Q: The target is a GNAT acetyltransferase domain-containing protein from Bacillota, with this sequence: MVGSRIIGSVRAYEENNTCKVGKLIVHPDYENKGIATRLMSELEARFQHCKRYELYTGFKSERNLYLYDKLGYRKFKTIEVHDHLSFVYLEKYR

The starting minibinder is: MSEFERKMIESIMNKNYEKEIFIALPYDKNGKSLRTISGKVSDPEILSDNRIRFKVDGEEYLMIIP

Predicted starting complex, target first:
């Protein structure tokens, strides 16, 4: 068994015909190399039966917000957890 | 241990078996091409201070922490 260096990941599950996407992580040395885009593409293909994809990220996560916008996700609500923390929820319809 | 490795460990050790994982691995030295694997995580185990074993759809993988 040969150990592998993981450079990115994302998680997903289905709830009520919506694909819930979370934990998108890319190794900082591999940013801007299309890895996040590739992971999201693989995820959306696996869950292509879903009518809707939903995710959230911190409102200060400019890199993630930029990526999701380019992938066709649109903000649909923002939830303030406390004075200095808000989560931005984004969705994409198929 | 870096923030990236911490987040990866938290993701792999998550015991929610309903959630799929999609993992990117480099397939060359330059990272120009990449390989992806996907499926449901099972049997995550910390083997040592720099090695974590887990399965994805029953196939065994080893994460090495530098």
């Amino acid at each position: 068994m040969v150990g592998s260096r993981i450079i990115g990941s994302v998680r997903a599950y289905e709830e009520n015909n919506t694909c819930k996407v979370g934990k998108l992580i890319v190794h900082p040395d591999y940013e801007n190399k299309g890895i996040a885009t590739r992971l999201m593409s693989e995820l959306e293909a696996r869950f292509q039966h879903c009518k809707r994809y939903e995710l959230y990220t911190g409102f200060k996560s400019e890199r993630n917000l930029y990526l999701y916008d380019k992938l066709g996700y649109r903000k649909f609500k923002t939830i303030e957890v406390h004075d200095h923390l808000s989560f931005v929820y984004l969705e994409k319809y198929r | 241990m870096s923030e990236f490795e911490r987040k990866m460990i938290e993701s792999i050790m998550n015991k929610n078996y309903e959630k799929e994982i999609f993992i990117a691995l480099p397939y060359d030295k330059n990272g120009k091409s990449l390989r992806t694997i996907s499926g449901k995580v099972s049997d995550p185990e910390i083997l040592s201070d720099n090695r974590i074993r887990f399965k994805v759809d029953g196939e065994e993988y080893l994460m090495i922490i530098p």

A: Every structure and binding effect discussed here is a computational prediction, not a measurement.

Q: What does p.Phe22Tyr do in the binder's first strand?

A: It is expected to hurt, so the starting design remains the incumbent. Tyrosine keeps the backbone hydrogen bond to target Val10 and still lies against Val10, Leu43, Arg46 and Phe47, but loses contact with Glu42. Its hydroxyl may be awkward in this largely hydrophobic patch.

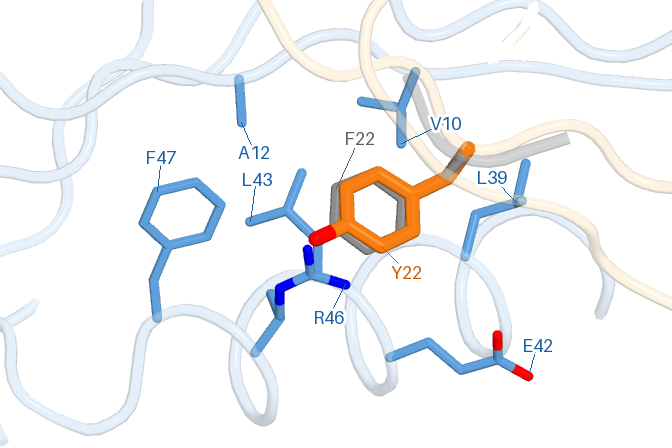
The p.Phe22Tyr site, with the old side chain gray, the new one orange, and target residues including Val10, Leu43 and Phe47 blue. In every panel, a dashed line is a polar contact in that particular model; the text follows the consensus of the predictions, so the two can differ.

Q: And p.Ile23Leu, next along that strand?

A: Predicted binding is about the same, and the incumbent stays. Both side chains rest on target Ile6, which suggests that this contact tolerates a change in branching when size and hydrophobicity are preserved.

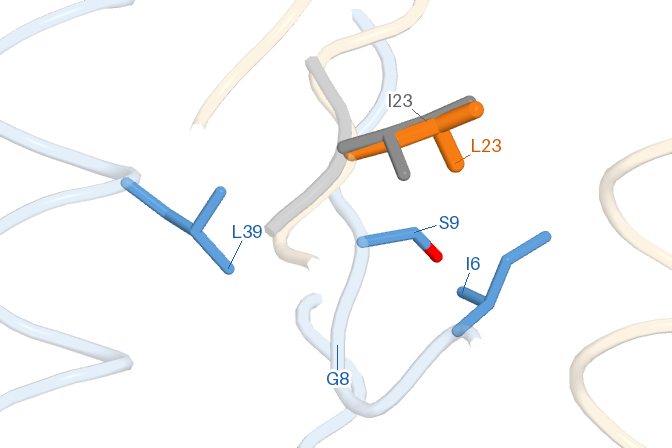
Binder p.Ile23Leu beside target Ile6, Gly8, Ser9 and Leu39.

Q: How does p.Met63Leu fare in the fifth strand?

A: It ranks level with the incumbent and is not kept. Methionine sits against target Ile6, whereas the shorter leucine only grazes it. Elsewhere, binder Ile21 gains contact with target Ser9, and binder Ser38 loses its hydrogen bond to target Arg46.

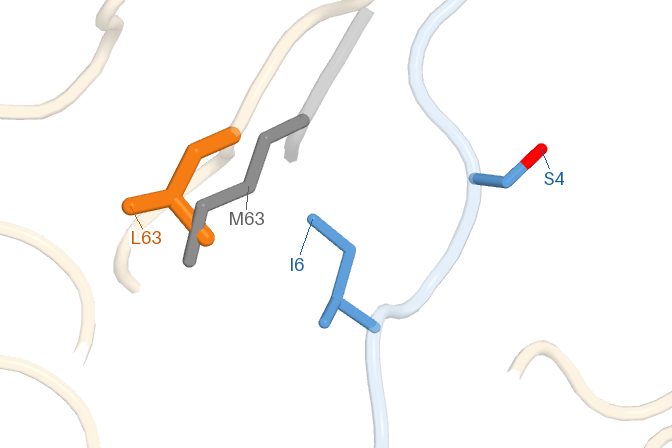
Binder p.Met63Leu with target Ser4 and Ile6.

Q: What about p.Lys19Arg, in the loop before the first strand?

A: The prediction hardly moves, so lysine stays. Arginine preserves the positive charge, the hydrogen bond involving backbone with target Arg11, and the contact with target Tyr13.

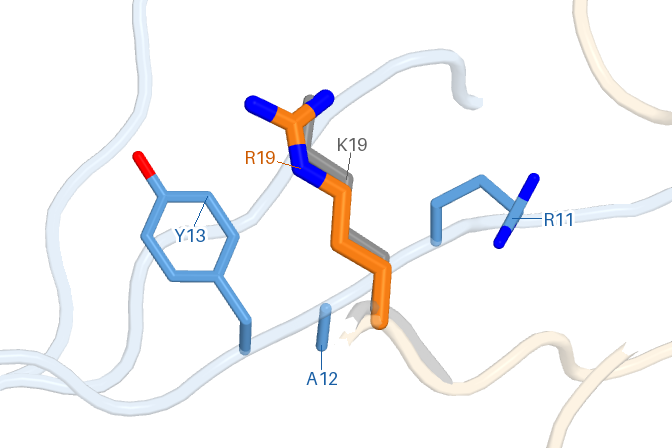
Binder p.Lys19Arg near target Arg11, Ala12 and Tyr13.

Q: What happens with p.Ser11Asp in the first helix?

A: This variant is a better predicted binder and becomes the incumbent. Aspartate retains serine's hydrogen bond to target Arg11 and adds salt bridges to target Arg11 and Lys23. Placing a negative charge beside these basic residues is the likely benefit, although binder Ile64 also gains a backbone hydrogen bond with target Ser4.

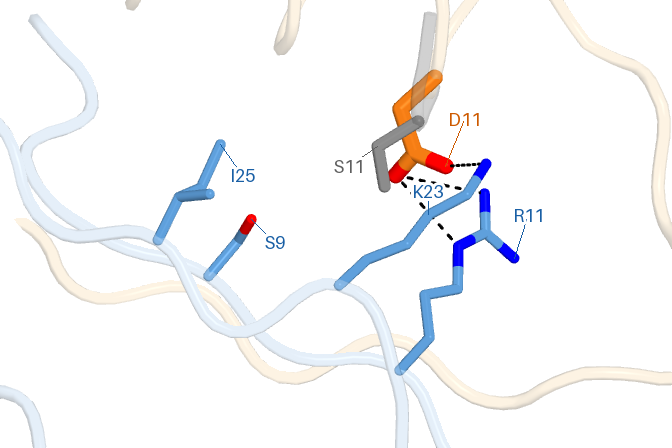
Binder p.Ser11Asp among target Ser9, Arg11, Lys23 and Ile25.

Q: And p.Asp11Asn at the same position?

A: Predicted binding is weaker, so aspartate is retained. Asparagine touches target Arg11 and hydrogen-bonds to target Ser9, but the salt bridges disappear. Because the amide is nearly the same shape as the acid, the comparison points to charge as the useful property.

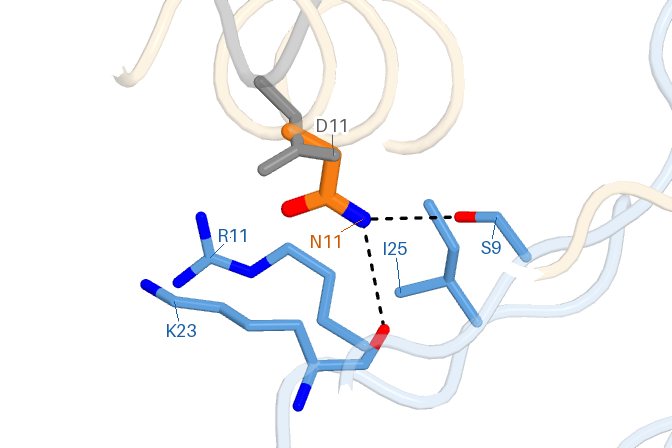
Binder p.Asp11Asn among target Ser9, Arg11, Lys23 and Ile25.

Q: What does p.Ile64Thr do in the fifth strand?

A: It ranks far lower and is dropped. Isoleucine lies against target Gly3 and Ser4 and pairs its backbone with Ser4, while threonine merely brushes Ser4. Both are beta-branched and suit strands, so the larger hydrophobic side chain seems to be what holds this pairing in place.

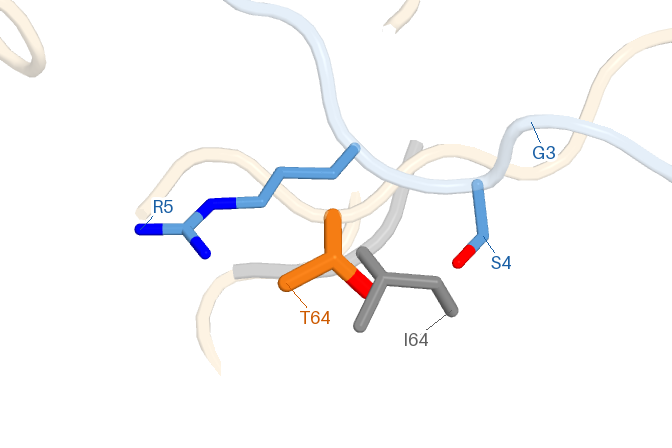
Binder p.Ile64Thr beside target Gly3, Ser4 and Arg5.

Q: How about its neighbor, with p.Met63Ser?

A: That mutation is predicted to impair binding, and methionine stays. Serine still contacts target Ile6, but binder Glu5 loses a salt bridge to target Arg5 and binder Leu62 leaves target Gly3, while other contacts form. With leucine tolerated earlier, hydrophobic bulk may matter here, though the contacts give no clear explanation.

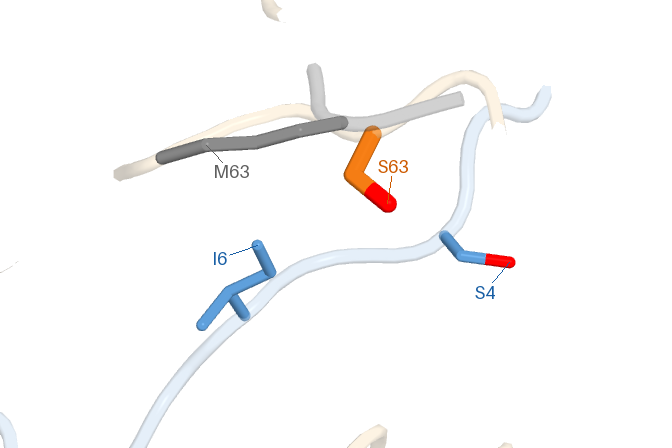
Binder p.Met63Ser with target Ser4 and Ile6.

Q: Back in the helix, what comes of p.Met8Ile?

A: It ranks about the same, leaving the incumbent in place. Isoleucine gives up methionine's contact with target Ser9 but still reaches target Ile6 and Ile25. Covering those hydrophobic residues appears to be enough.

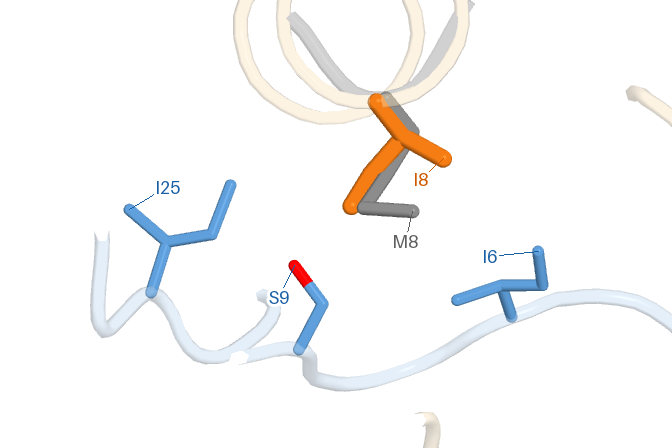
Binder p.Met8Ile against target Ile6, Ser9 and Ile25.

Q: What is the result for p.Ile64Gln?

A: It is a much poorer predicted binder than the incumbent. Like threonine, glutamine loses the contact with target Gly3 and the backbone bond to target Ser4. A short and a long polar residue thus behave alike, supporting the inference that this position needs hydrophobic character.

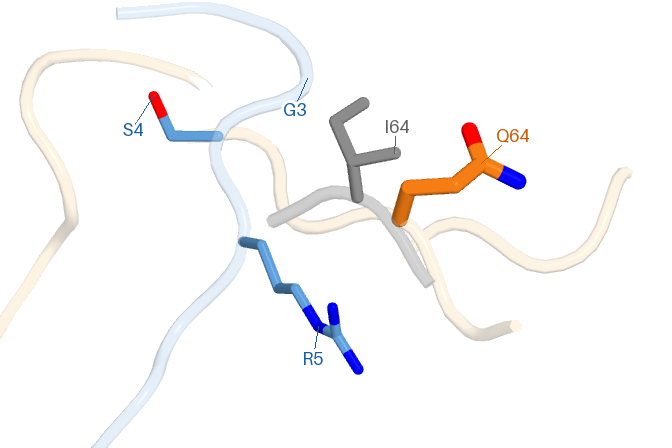
Binder p.Ile64Gln beside target Gly3, Ser4 and Arg5.

Q: And p.Leu62Phe, on the same strand?

A: It is expected to hurt, so leucine remains. The backbone bond to target Ser4 survives, but the ring rests on target Met1 instead of Gly3. Phenylalanine may be too bulky to settle where leucine does.

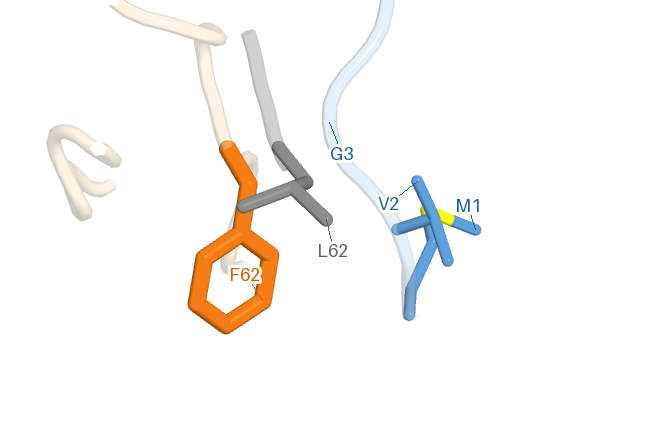
Binder p.Leu62Phe near target Met1, Val2 and Gly3.

Q: What does p.Phe4Asn do near the start of the helix?

A: Predicted binding is far weaker, and the mutation is discarded. Phenylalanine spans two target segments, Ile6 to Gly8 and Ile25 to Pro28. Asparagine reaches only the second, touching Ile25 and Pro28 and hydrogen-bonding to the Val26 backbone. That polar bond apparently cannot replace the ring's broad nonpolar coverage.

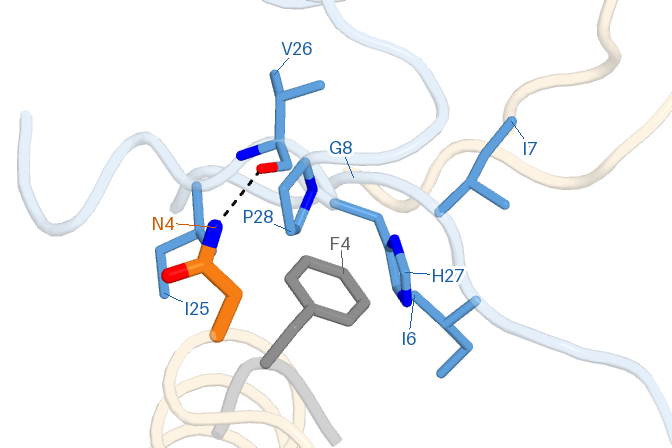
Binder p.Phe4Asn with target Ile6 to Gly8 and Ile25 to Pro28.

Q: How does p.Leu62Ser compare with the incumbent?

A: It ranks lower and is set aside. Serine only skims target Val2, Gly3 and Ser4, and binder positions 62 and 64 both lose their backbone bonds to Ser4. Taken with the phenylalanine variant, this suggests that a medium-sized aliphatic residue best seats the strand.

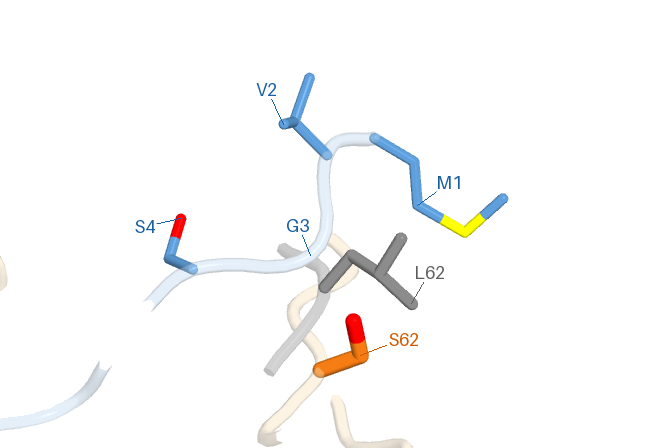
Binder p.Leu62Ser near target Met1, Val2, Gly3 and Ser4.

Q: What about p.Phe22Val in the first strand?

A: It is predicted to impair binding severely, so phenylalanine stays. Valine keeps the backbone bond to target Val10 and touches target Leu39, but no longer reaches target Arg46 or Phe47. Binder Lys19 also ends up near the like-charged target Arg11. In this pose, the site seems to favor a large side chain without a polar tip.

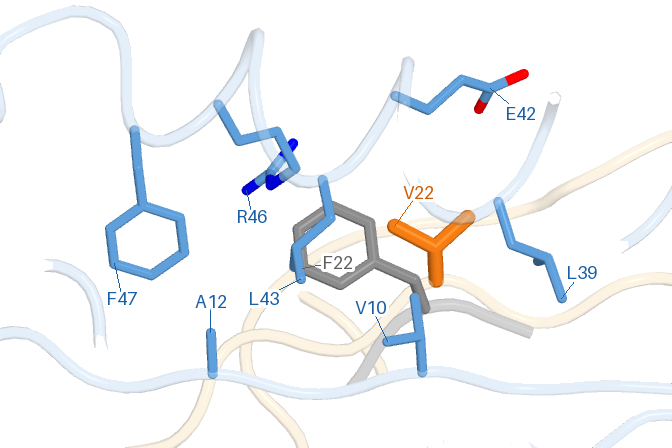
Binder p.Phe22Val amid target Val10, Leu39, Leu43, Arg46 and Phe47.

Q: Further along that strand, what does p.Pro26Phe do?

A: It is predicted to improve binding and joins Asp11 in the incumbent. Proline contacts target Arg5 and Ile7, whereas phenylalanine lies on target Gly3 and Ile6, and the pose shifts. The strand slips by a residue, so binder Ile21 replaces Glu20 as the backbone partner of target Ala12. Binder Tyr17 also gains contacts with target Arg11 and Lys23. Proline lacks a backbone NH and fits strands poorly, so its removal may matter as much as the new ring.

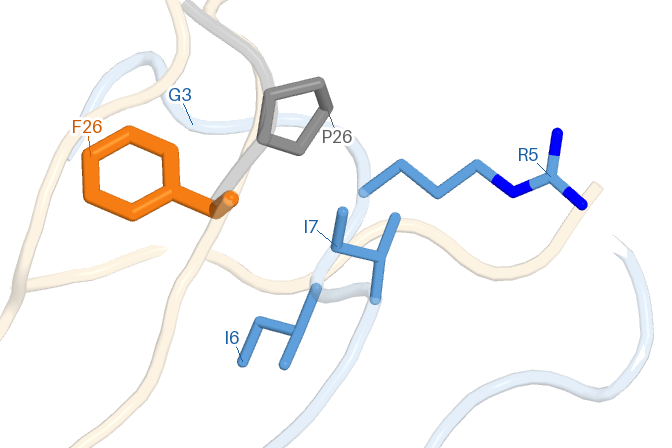
Binder p.Pro26Phe near target Gly3, Arg5, Ile6 and Ile7, with the old binder laid onto the new pose.

Q: In that pose, how does p.Ile21Trp fare?

A: Predicted binding is essentially unchanged, and isoleucine is kept. Either residue pairs with the backbone of target Ala12 and leans on target Arg46 and Phe47. The much larger indole finds no new partner, which may be why it adds nothing.

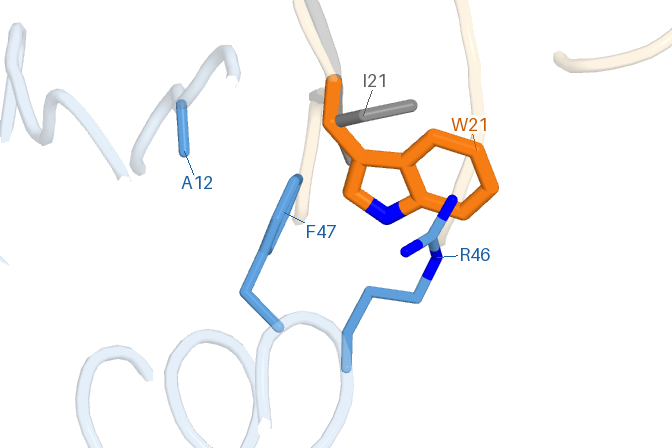
Binder p.Ile21Trp beside target Ala12, Arg46 and Phe47.

Q: And p.Glu5Gln in the helix?

A: This variant ranks higher and becomes the incumbent. Glutamate only grazes target His27, and glutamine has no lasting target contact, so direct interactions do not explain the result. Removing the charge may let the helix settle differently: binder Lys7 and Met8 gain contact with target Ile25, and Met8 with target Gly8, while binder Phe4 leaves target Ile6 and Gly8.

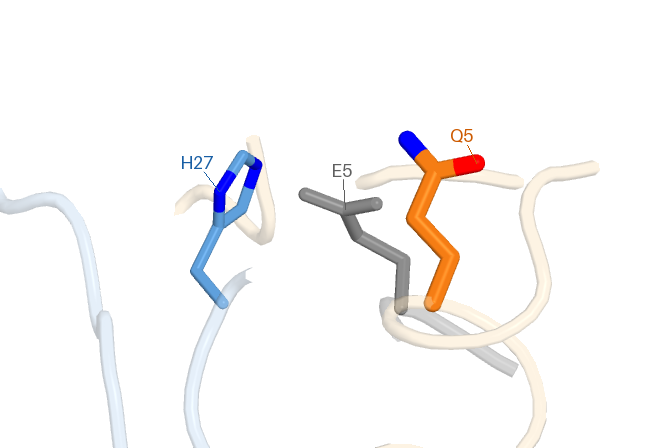
Binder p.Glu5Gln with target His27.

Q: What follows from p.Leu25Val in the first strand?

A: It is expected to make little difference and is not carried forward. Valine preserves the backbone bonds to target Ile7 and Gly8 and the contacts with Ile35, Arg38 and Leu39 on the target helix. It also nestles against Ile7 and Gly8, but either aliphatic side chain seems adequate.

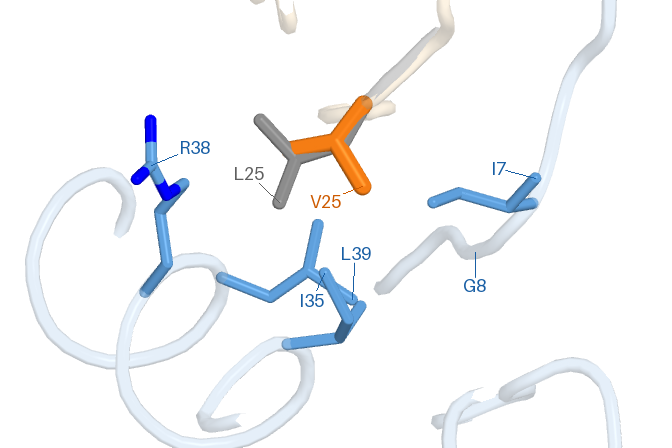
Binder p.Leu25Val among target Ile7, Gly8, Ile35, Arg38 and Leu39.

Q: What does p.Ile65Gln do in the loop after the fifth strand?

A: It gives a poorer predicted binder, so the incumbent stands. Isoleucine rests on target Ile6, while glutamine scarcely reaches target Arg5. Losing that hydrophobic contact probably outweighs gains elsewhere, including a salt bridge from binder Glu20 to target Arg11.

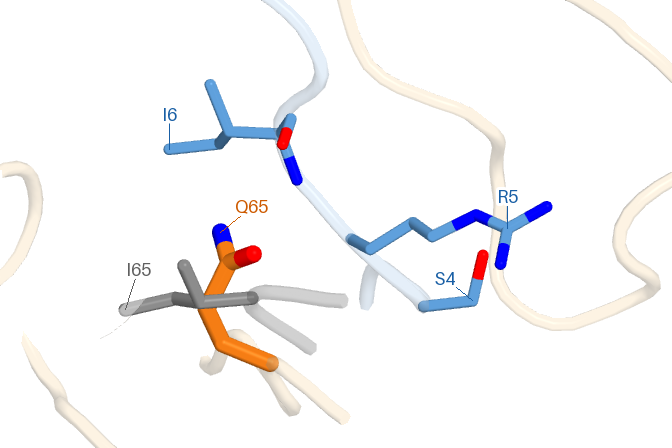
Binder p.Ile65Gln near target Ser4, Arg5 and Ile6.

Q: Which design is best overall?

A: The one carrying p.Glu5Gln + p.Ser11Asp + p.Pro26Phe. It ranks far higher than the start, and its interface is predicted with confidence. Its sequence is: MSEFQRKMIEDIMNKNYEKEIFIALFYDKNGKSLRTISGKVSDPEILSDNRIRFKVDGEEYLMIIP

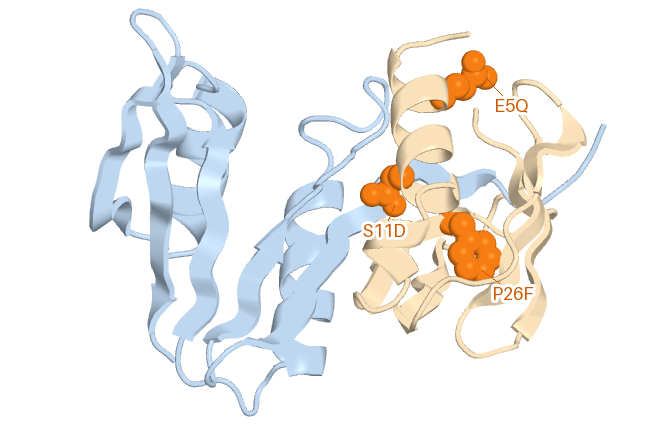
The whole final complex, with the target pale blue, the binder pale orange, and side chains that differ from the start as orange spheres.

Q: What does this target want from a binder?

A: The predictions favor backbone pairing along the target's strand from Arg5 to Ala12, supported by hydrophobic side chains. In the final pose, binder Ile21, Ile23, Leu25 and Tyr27 supply that pairing, and the first three also lean on the target helix. Phenylalanine is preferred to proline at binder position 26.

On the binder helix, they favor a broad aromatic residue at position 4, a hydrophobic one at 8, and an acid at 11 facing target Arg11. Glutamine ranks above glutamate at 5, for uncertain reasons. Near the binder's C-terminus, Leu62, Met63, Ile64 and Ile65 are each preferred to the polar replacements tried, with the last three lying along target Gly3 to Ile6.

The mutations most worth avoiding are polar residues at binder positions 4 and 64 and valine at 22. Tyrosine at 22, phenylalanine at 62 and a neutral residue at 11 also carry predicted costs. Those comparisons come from the earlier pose, however, and binder Phe22 now faces target Ser9 and Arg11, so its preferences may differ there.